Fitting a nanobody to bacterial orotate phosphoribosyltransferase

How does a protein grip a surface where oily side chains lie among charged ones? It must cover the nonpolar patches without stripping water from charges that it cannot pair. That is the problem this site on bacterial orotate phosphoribosyltransferase poses for a 115-residue nanobody. Every structure and effect described here comes from computer prediction, with nothing measured.

Target sequence: MSQDQVLDIFRNSEALLEGHFRLTSGRHSNRYVQCAQVLQHPPYTERLSRHLAALLRKGVGLPDVVIGPAMGGILVAYEVGRALGVRAIFTEREKGLMTLRRNFVVRPGETVVVCEDVVTTGGSVREVIDVATAAGGRVAAVAALVDRSNGQVDFGVPFFAALSMEVLSWPPEECPLCKEGTPAIKPGSRT

Starting nanobody: QVQLQESGGGLVQAGGSLRLSCAVSGITFSKASLYWYRQAPGKQRELVAIILEKGGASYADSAKGRFTISRDNTKNTVYLQMDNLKPEDTAVYYCNADINLRQYWGQGTQVTVSS

Co-folded model of the target and the binder:
């Protein structure tokens, strides 16, 4: 799957917008990413997840299980698991703690891939890695639909993304888009 | 087809100046956002400066007041003027062009600041 084909999916679903955005934090940004807009389209999610599965198989081989954190990681883990032909499970927060529930298990010695829809800081992924490792699993890789970490994460294992992009933000007084004179808008205000 | 070629790096004493250049071909330069990044040995790549299509610029805290990014759309070239250089500015400096969410990277130019 080419990068042009990946970008078309994100644009056609309106999951990725370019412009001048005012975020709820009050910061301005040149891009807005909401992977839920991709995930609502099963054909798009299936295509991207098959692409991730191919990258994973080439890079680290076949895992025993794929895991994703709720909510967005559930759908990615399921579709990647389907493409690889392996079981897919998910973690949930229970009283703030990332947890395997529903009698999901990782068995000692199992090879694990952690799936996420978007990686920003990588915090949720690190928590899932910790959960899998505490159960005796070996995390072989991380896979995400979008890497917007700006190169600032290191999971200690290979990280595969369908789309990697810089998403920058500034306080309004430092915003280069303001200096160009374009008005900032709230994402989704078109509706 | 897309080529980004950095030049102007080298060895300089602390307090000195360098001007980096990046010549870009194979894209519509006037429509690109241009970036300078740097990476010191054993460290993660960090953003130094940005210049957008219409000339809006932004700088990392470490570069503010000392570095100036500029672009010349007639020469398809982005520049980084680096003044009052410090040893901690020692790194490989990379040019990056972003157009239509596609990023293109140069091979980098070494900047070494001696004390």
């Amino acid at each position: 799957m080419s990068q042009d084909q990946v970008l078309d999916i994100f644009r056609n679903s309106e999951a990725l917008l370019e412009g001048h955005f005012r975020l709820t934090s009050g910061r301005h940004s040149n891009r807005y990413v909401q992977c839920a807009q991709v995930l609502q389209h099963p054909p798009y999610t299936e295509r991207l997840s098959r692409h991730l599965a191919a990258l994973l198989r080439k890079g680290v081989g076949l895992p025993d299980v794929v895991i994703g954190p709720a909510m967005g990681g559930i759908l990615v883990a399921y579709e990647v698991g389907r493409a690889l032909g392996v079981r897919a499970i998910f973690t949930e927060r229970e009283k703030g703690l990332m947890t395997l529930r529903r009698n999901f298990v990782v068995r000692p010695g199992e090879t694990v891939v952690v799936c996420e829809d978007v990686v920003t800081t990588g915090g949720s992924v690190r928590e899932v890695i910790d959960v899998a490792t505490a159960a005796g699993g070996r995390v072989a890789a991380v896979a995400a639909l979008v890497d917007r970490s700006n190169g600032q994460v290191d999971f200690g294992v290979p990280f595969f993304a369908a789309l990697s992009m810089e998403v920058l933000s500034w306080p309004p007084e430092e915003c280069p888009l303001c200096k160009e004179g374009t008005p900032a808008i709230k994402p989704g205000s078109r509706t | 087809q897309v080529q980004l070629q950095e030049s102007g790096g080298g060895l300089v004493q602390a307090g000195g100046s360098l001007r980096l250049s990046c010549a870009v071909s194979g894209i519509t330069f006037s429509k690109a956002s241009l970036y300078w990044y740097r990476q010191a040995p054993g460290k993660q790549r960090e953003l130094v400066a940005i210049i957008l299509e219409k000339g809006g610029a932004s700088y990392a805290d470490s570069a503010k007041g000392r570095f100036t990014i500029s672009r010349d759309n007639t020469k398809n070239t982005v520049y980084l003027q680096m003044d009052n250089l410090k040893p901690e500015d020692t790194a490989v400096y990379y040019c990056n062009a972003d157009i239509n969410l596609r990023q293109y990277w140069g091979q980098g130019t070494q900047v070494t600041v001696s004390s």

At the start, the binder's CDR2 loop lies against target W170 and the helical stretch from P176 to E180. Its CDR3 loop meets a mixed patch around target L16 and R31, while its framework reaches target E166, L168 and E174. Each mutant is built on, and compared with, the best binder so far, called the parent sequence.

1. Binder A57 and N100 make backbone hydrogen bonds with target K179 and R11, respectively. Binder L101 rests against target L7, L16, E18 and R31, and binder R102 pairs with target D4 and touches L7. Could you tell me whether A57->E, N100->R, L101->F and R102->K are likely to hurt the interaction? Result: No, they should help, and this becomes the parent sequence. The hydrogen bonds and salt bridge survive, although R100 sits near the like-charged target R11. F101 trades target L7 for M165, so its ring may fill the patch better, but no substitution is tested alone.

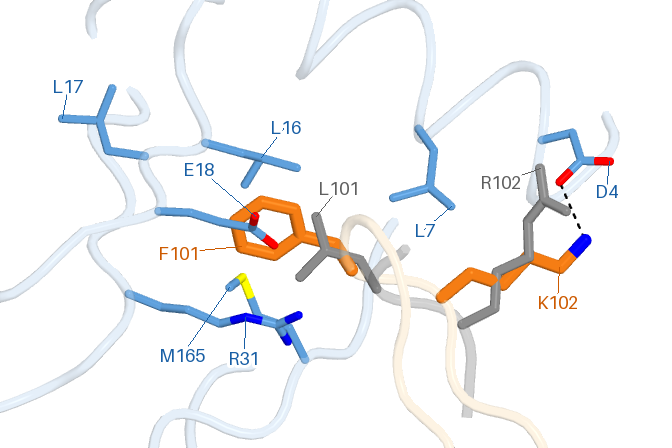
L101->F and R102->K near target D4, L7, L16, R31 and M165, with old side chains gray, new ones orange and target residues blue. Throughout, dashed lines are the polar contacts of just the one model drawn; the discussion ignores those that don't recur across predictions.

2. Binder S58 hydrogen-bonds to target W170, R100 meets target R11, F101 covers the target's L16 patch, and Q103 grazes target E166. Does predicted binding rise after S58->P, R100->E, F101->H and Q103->P? Result: No, it falls sharply. The binder cannot be placed reliably. Two prolines may distort its backbone, though no contacts are available to confirm this.

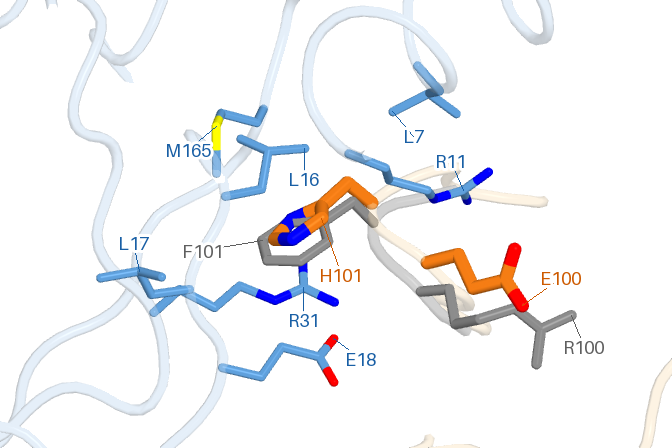
F101->H and R100->E overlaid on the parent pose, near target R11, L16, E18 and R31.

3. Binder G55 makes a backbone hydrogen bond with target E180, and binder D98 forms a salt bridge with target R31. Would G55->D and D98->G make the binder better? Result: Probably not; it looks far worse. No dependable complex emerges. Plausibly, one substitution brings an acid against target E180 while the other deprives target R31 of its partner.

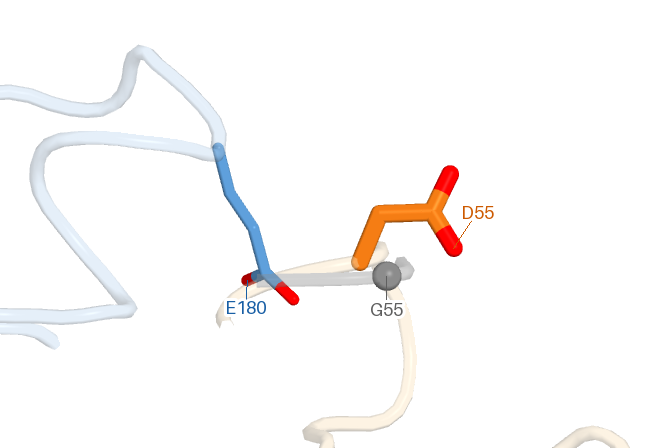
G55->D overlaid on the parent pose, beside target E180.

4. Binder Y35 touches target L168, and L52 lies against target P176, L177 and E180. Binder R100 and F101 meet target R11 and the L16 patch. Are Y35->H, L52->Y, R100->Y and F101->Y likely to hurt the interaction? Result: Yes, they likely hurt it badly. The binding geometry becomes uncertain, perhaps because the new tyrosines crowd surfaces that already fit.

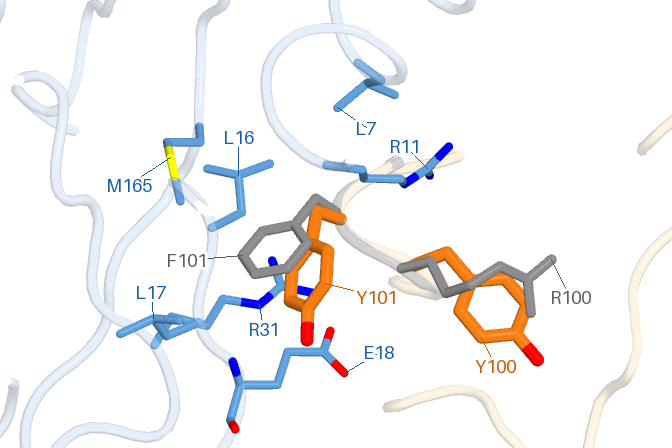
F101->Y and R100->Y overlaid on the parent pose, near target R11, L16, R31 and M165.

5. Binder G55 and E57 make backbone hydrogen bonds with target E180 and K179. Can you determine whether predicted binding rises after G55->P and E57->D? Result: It drops steeply, leaving no trustworthy arrangement. Proline lacks both glycine's flexibility and its amide hydrogen, which makes it the likelier culprit.

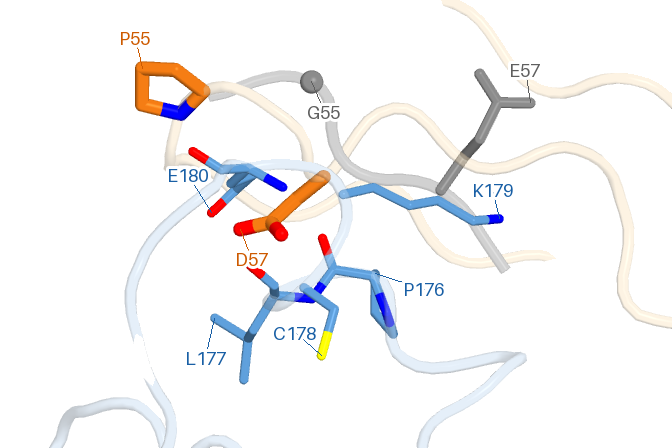
E57->D and G55->P overlaid on the parent pose, beside target P176 through E180.

6. Binder I50 leans on target W170, and binder F101 on target L16, E18, R31 and M165. Would I50->H and F101->I improve the binder? Result: Probably not; it looks worse. I101 keeps the same partners, H50 touches target L168 and W170, and binder R45 gains a backbone hydrogen bond with target Q152. However, binder K54, G55 and E57 lose their backbone bonds with target E180 and K179, suggesting that histidine nudges CDR2 out of position.

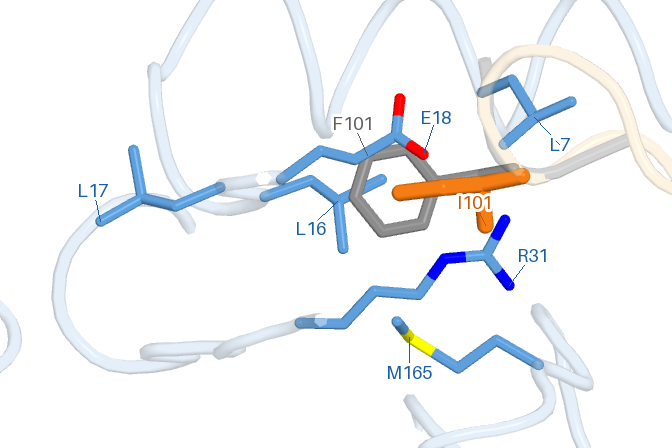
F101->I among target L16, E18, R31 and M165.

7. Binder L52 nestles against target P176, L177 and E180, and binder G56 makes a backbone hydrogen bond with that glutamate. Would you expect L52->F and G56->K to hurt the interaction? Result: Yes, the predicted damage is large. The complex is too uncertain to read, but added bulk in this turn may outweigh any attraction between lysine and target E180.

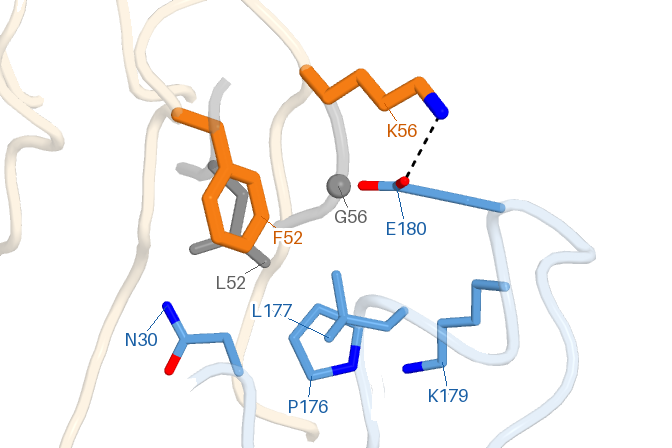
L52->F and G56->K near target P176, L177, K179 and E180.

8. Binder E57, S58, R100 and F101 meet target K179, W170, R11 and the L16 patch, respectively. Does computed binding rise after E57->A, S58->G, R100->N and F101->L? Result: No, it falls a long way, with no reliable placement. Three substitutions restore starting residues, possibly undoing the earlier gain, while glycine removes a side chain that lies against target W170 and P176.

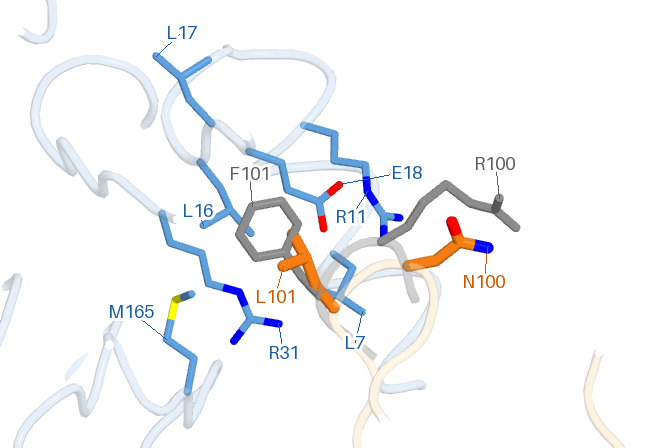
F101->L and R100->N near target L7, R11, L16 and R31.

9. Binder E53 only brushes target E180, whereas binder F101 covers target L16, E18, R31 and M165. Would E53->K and F101->K make a better binder? Result: Probably not; it looks much worse. The partners find no convincing fit. Lysine at 101 may be costly because it replaces a nonpolar ring with a positive charge near target R31.

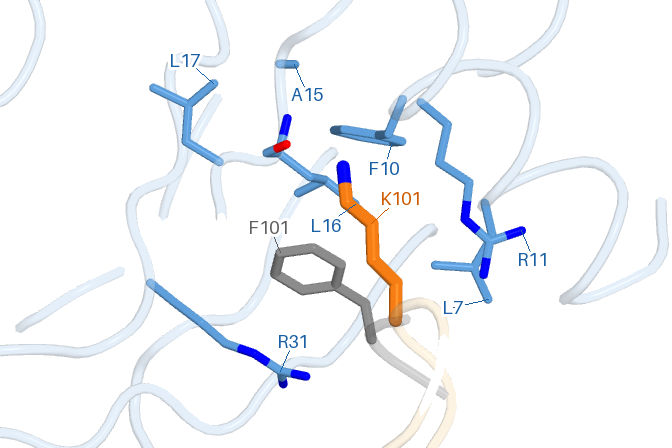
F101->K overlaid on the parent pose, near target L7, F10, L16 and R31.

10. Binder E53 skims target E180, with which binder G56 makes a backbone hydrogen bond. Could you say whether E53->L and G56->E are likely to hurt? Result: Yes, probably severely. No credible contacts can be assigned. The turn may need glycine at 56, and a glutamate there could also repel target E180.

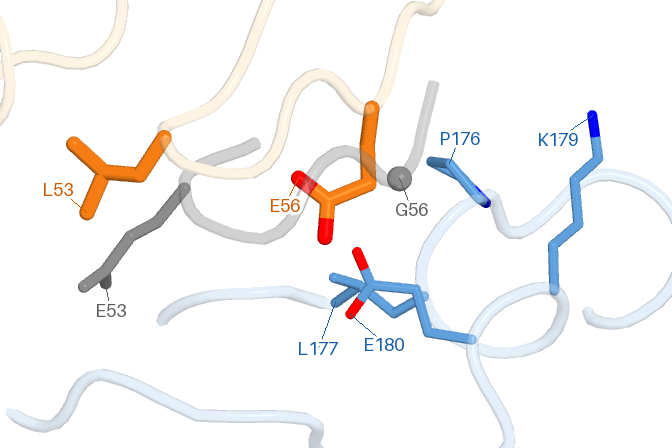
G56->E and E53->L near target P176, L177, K179 and E180.

11. Binder L52 contacts target P176, L177 and E180, while binder Q103 just reaches target E166. Does predicted binding rise after L52->I and Q103->L? Result: No, it falls heavily, and the binder's position is unresolved. Isoleucine branches closer to the backbone than leucine and may fit poorly, although the substitution at 103 could also be responsible.

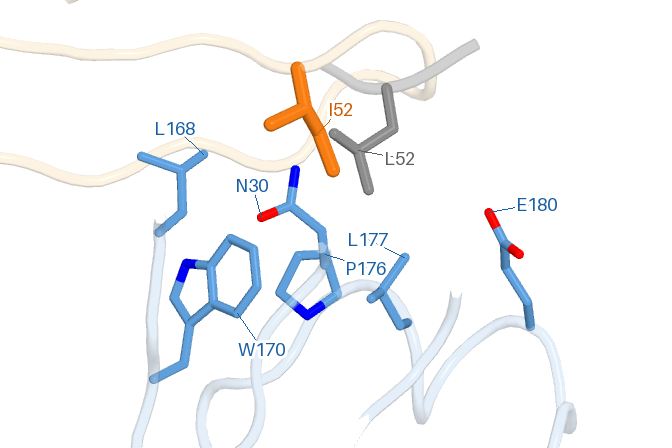
L52->I near target W170, P176, L177 and E180.

12. Binder S33 has no lasting target contact, while S58 hydrogen-bonds to target W170 and lies against both it and P176. Would S33->I and S58->A make the binder better? Result: Probably, yes, and this becomes the parent sequence. A58 keeps the packing without the hydrogen bond, and I33 lightly meets target E18, N30 and R31. Binder E53 now sits near the like-charged target E18. Alanine's methyl group may suit the two target rings, though I33 may contribute too.

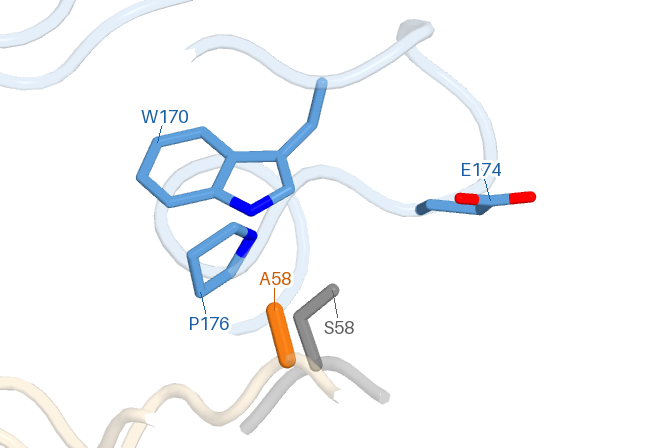
S58->A beside target W170, E174 and P176.

13. Binder A32 makes no consistent target contact, and binder E53 lies near target E18. Are A32->S and E53->T likely to hurt the interaction? Result: No, it probably stays about the same, and the parent sequence is kept. S32 still lacks a steady partner, and T53 grazes target E180. Removing the like-charge pairing brings no evident gain in this combination.

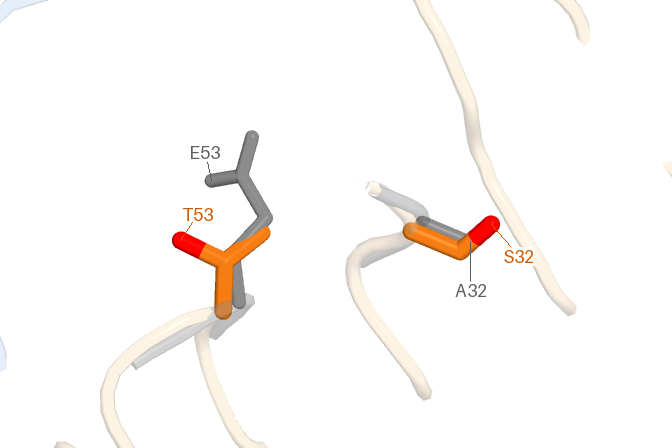
E53->T and A32->S, with no target residue near enough to draw.

14. Binder E53 again lies near target E18, and binder Q103 now has no stable contact. Does predicted binding rise after E53->T and Q103->K? Result: Yes, it rises, giving a new parent sequence. T53 brushes target E180, and K103 just reaches target E166. Since E53->T brings no gain alongside A32->S, lysine is the likelier contributor, perhaps through loose attraction to target E166.

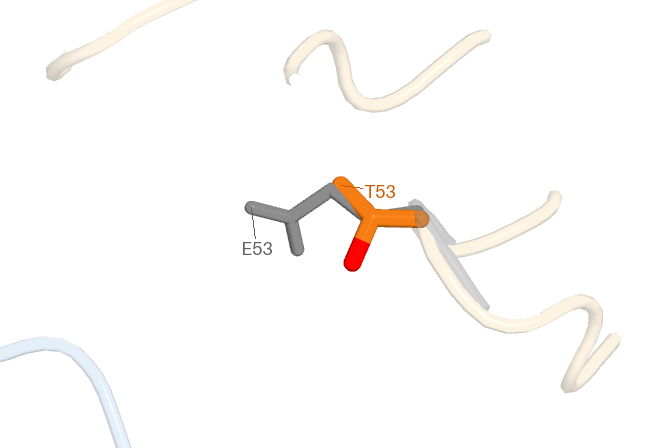
E53->T, with no target residue within drawing range.

15. Binder L52 touches target P176, L177 and E180, and binder K103 skims target E166. Would L52->V and K103->R improve the binder? Result: Probably not; it looks worse. R103 forms a salt bridge with target E166 and binder F101 adds contact with target L17, but V52 no longer reaches target E180. The shorter side chain may cost more than the new contacts repay.

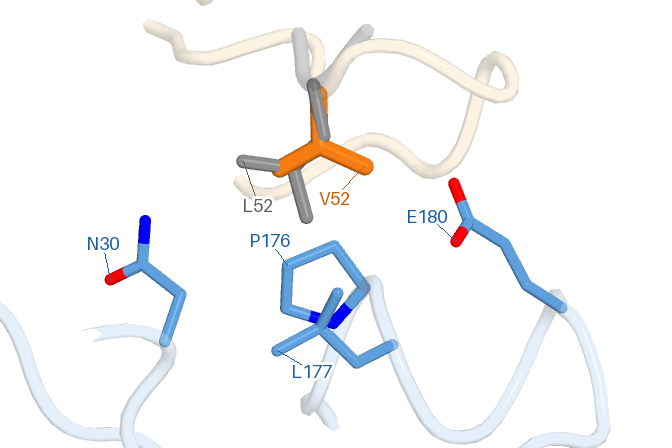
L52->V near target N30, P176, L177 and E180.

16. Binder Y35 lightly contacts target R31, E166 and L168. Binder G56 and E57 make backbone bonds with target E180 and K179, and F101 covers the target's L16 patch. Could you tell me whether Y35->N, G56->Q, E57->T and F101->N are likely to hurt? Result: Yes, they likely hurt a great deal. No well-defined complex remains, and losing two aromatic rings and a glycine plausibly disturbs several parts of the interface.

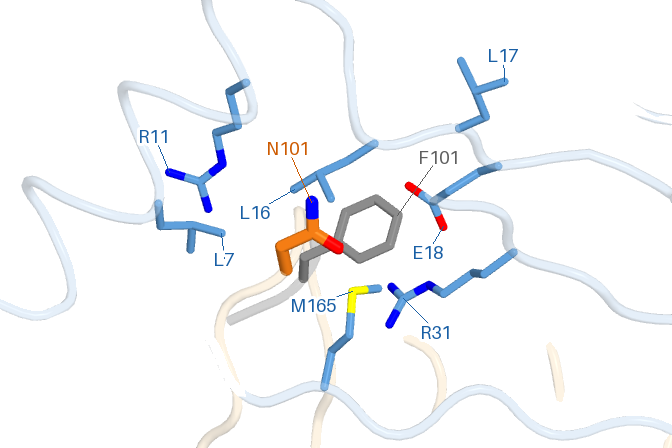
F101->N overlaid on the parent pose, near target L16, E18, R31 and M165.

The best design is mutant 14, predicted to bind far better than the start, with a confidently modelled interface. It carries S33->I, E53->T, A57->E, S58->A, N100->R, L101->F, R102->K and Q103->K.

Final sequence: QVQLQESGGGLVQAGGSLRLSCAVSGITFSKAILYWYRQAPGKQRELVAIILTKGGEAYADSAKGRFTISRDNTKNTVYLQMDNLKPEDTAVYYCNADIRFKKYWGQGTQVTVSS

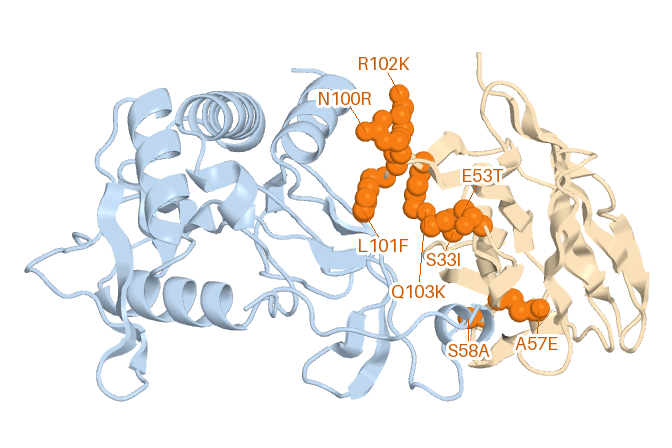
The final complex, with the target pale blue, the binder pale orange and side chains that differ from the start as orange spheres.

So what does this target want? Because substitutions come in groups, each preference is an inference. The predictions favor closely fitted nonpolar side chains: binder L47 and I50 against target L168, I50 and a small A58 against target W170, L52 against target P176, L177 and E180, and F101 over target L16, E18, R31 and M165. They also favor glycines at binder 55 and 56, in the turn that makes backbone hydrogen bonds with target K179 and E180.

Around this core, the favored design pairs binder D98 with target R31, K102 with target D4 and K64 with target E174, and places binder Y37 and K103 by target E166. The predictions disfavor combinations that replace the turn's glycines, reshape binder L52, exchange binder F101 or introduce prolines at the interface. Fit appears to matter more than any one polar bond, since a mutant can lose a hydrogen bond and improve, or gain a salt bridge and decline.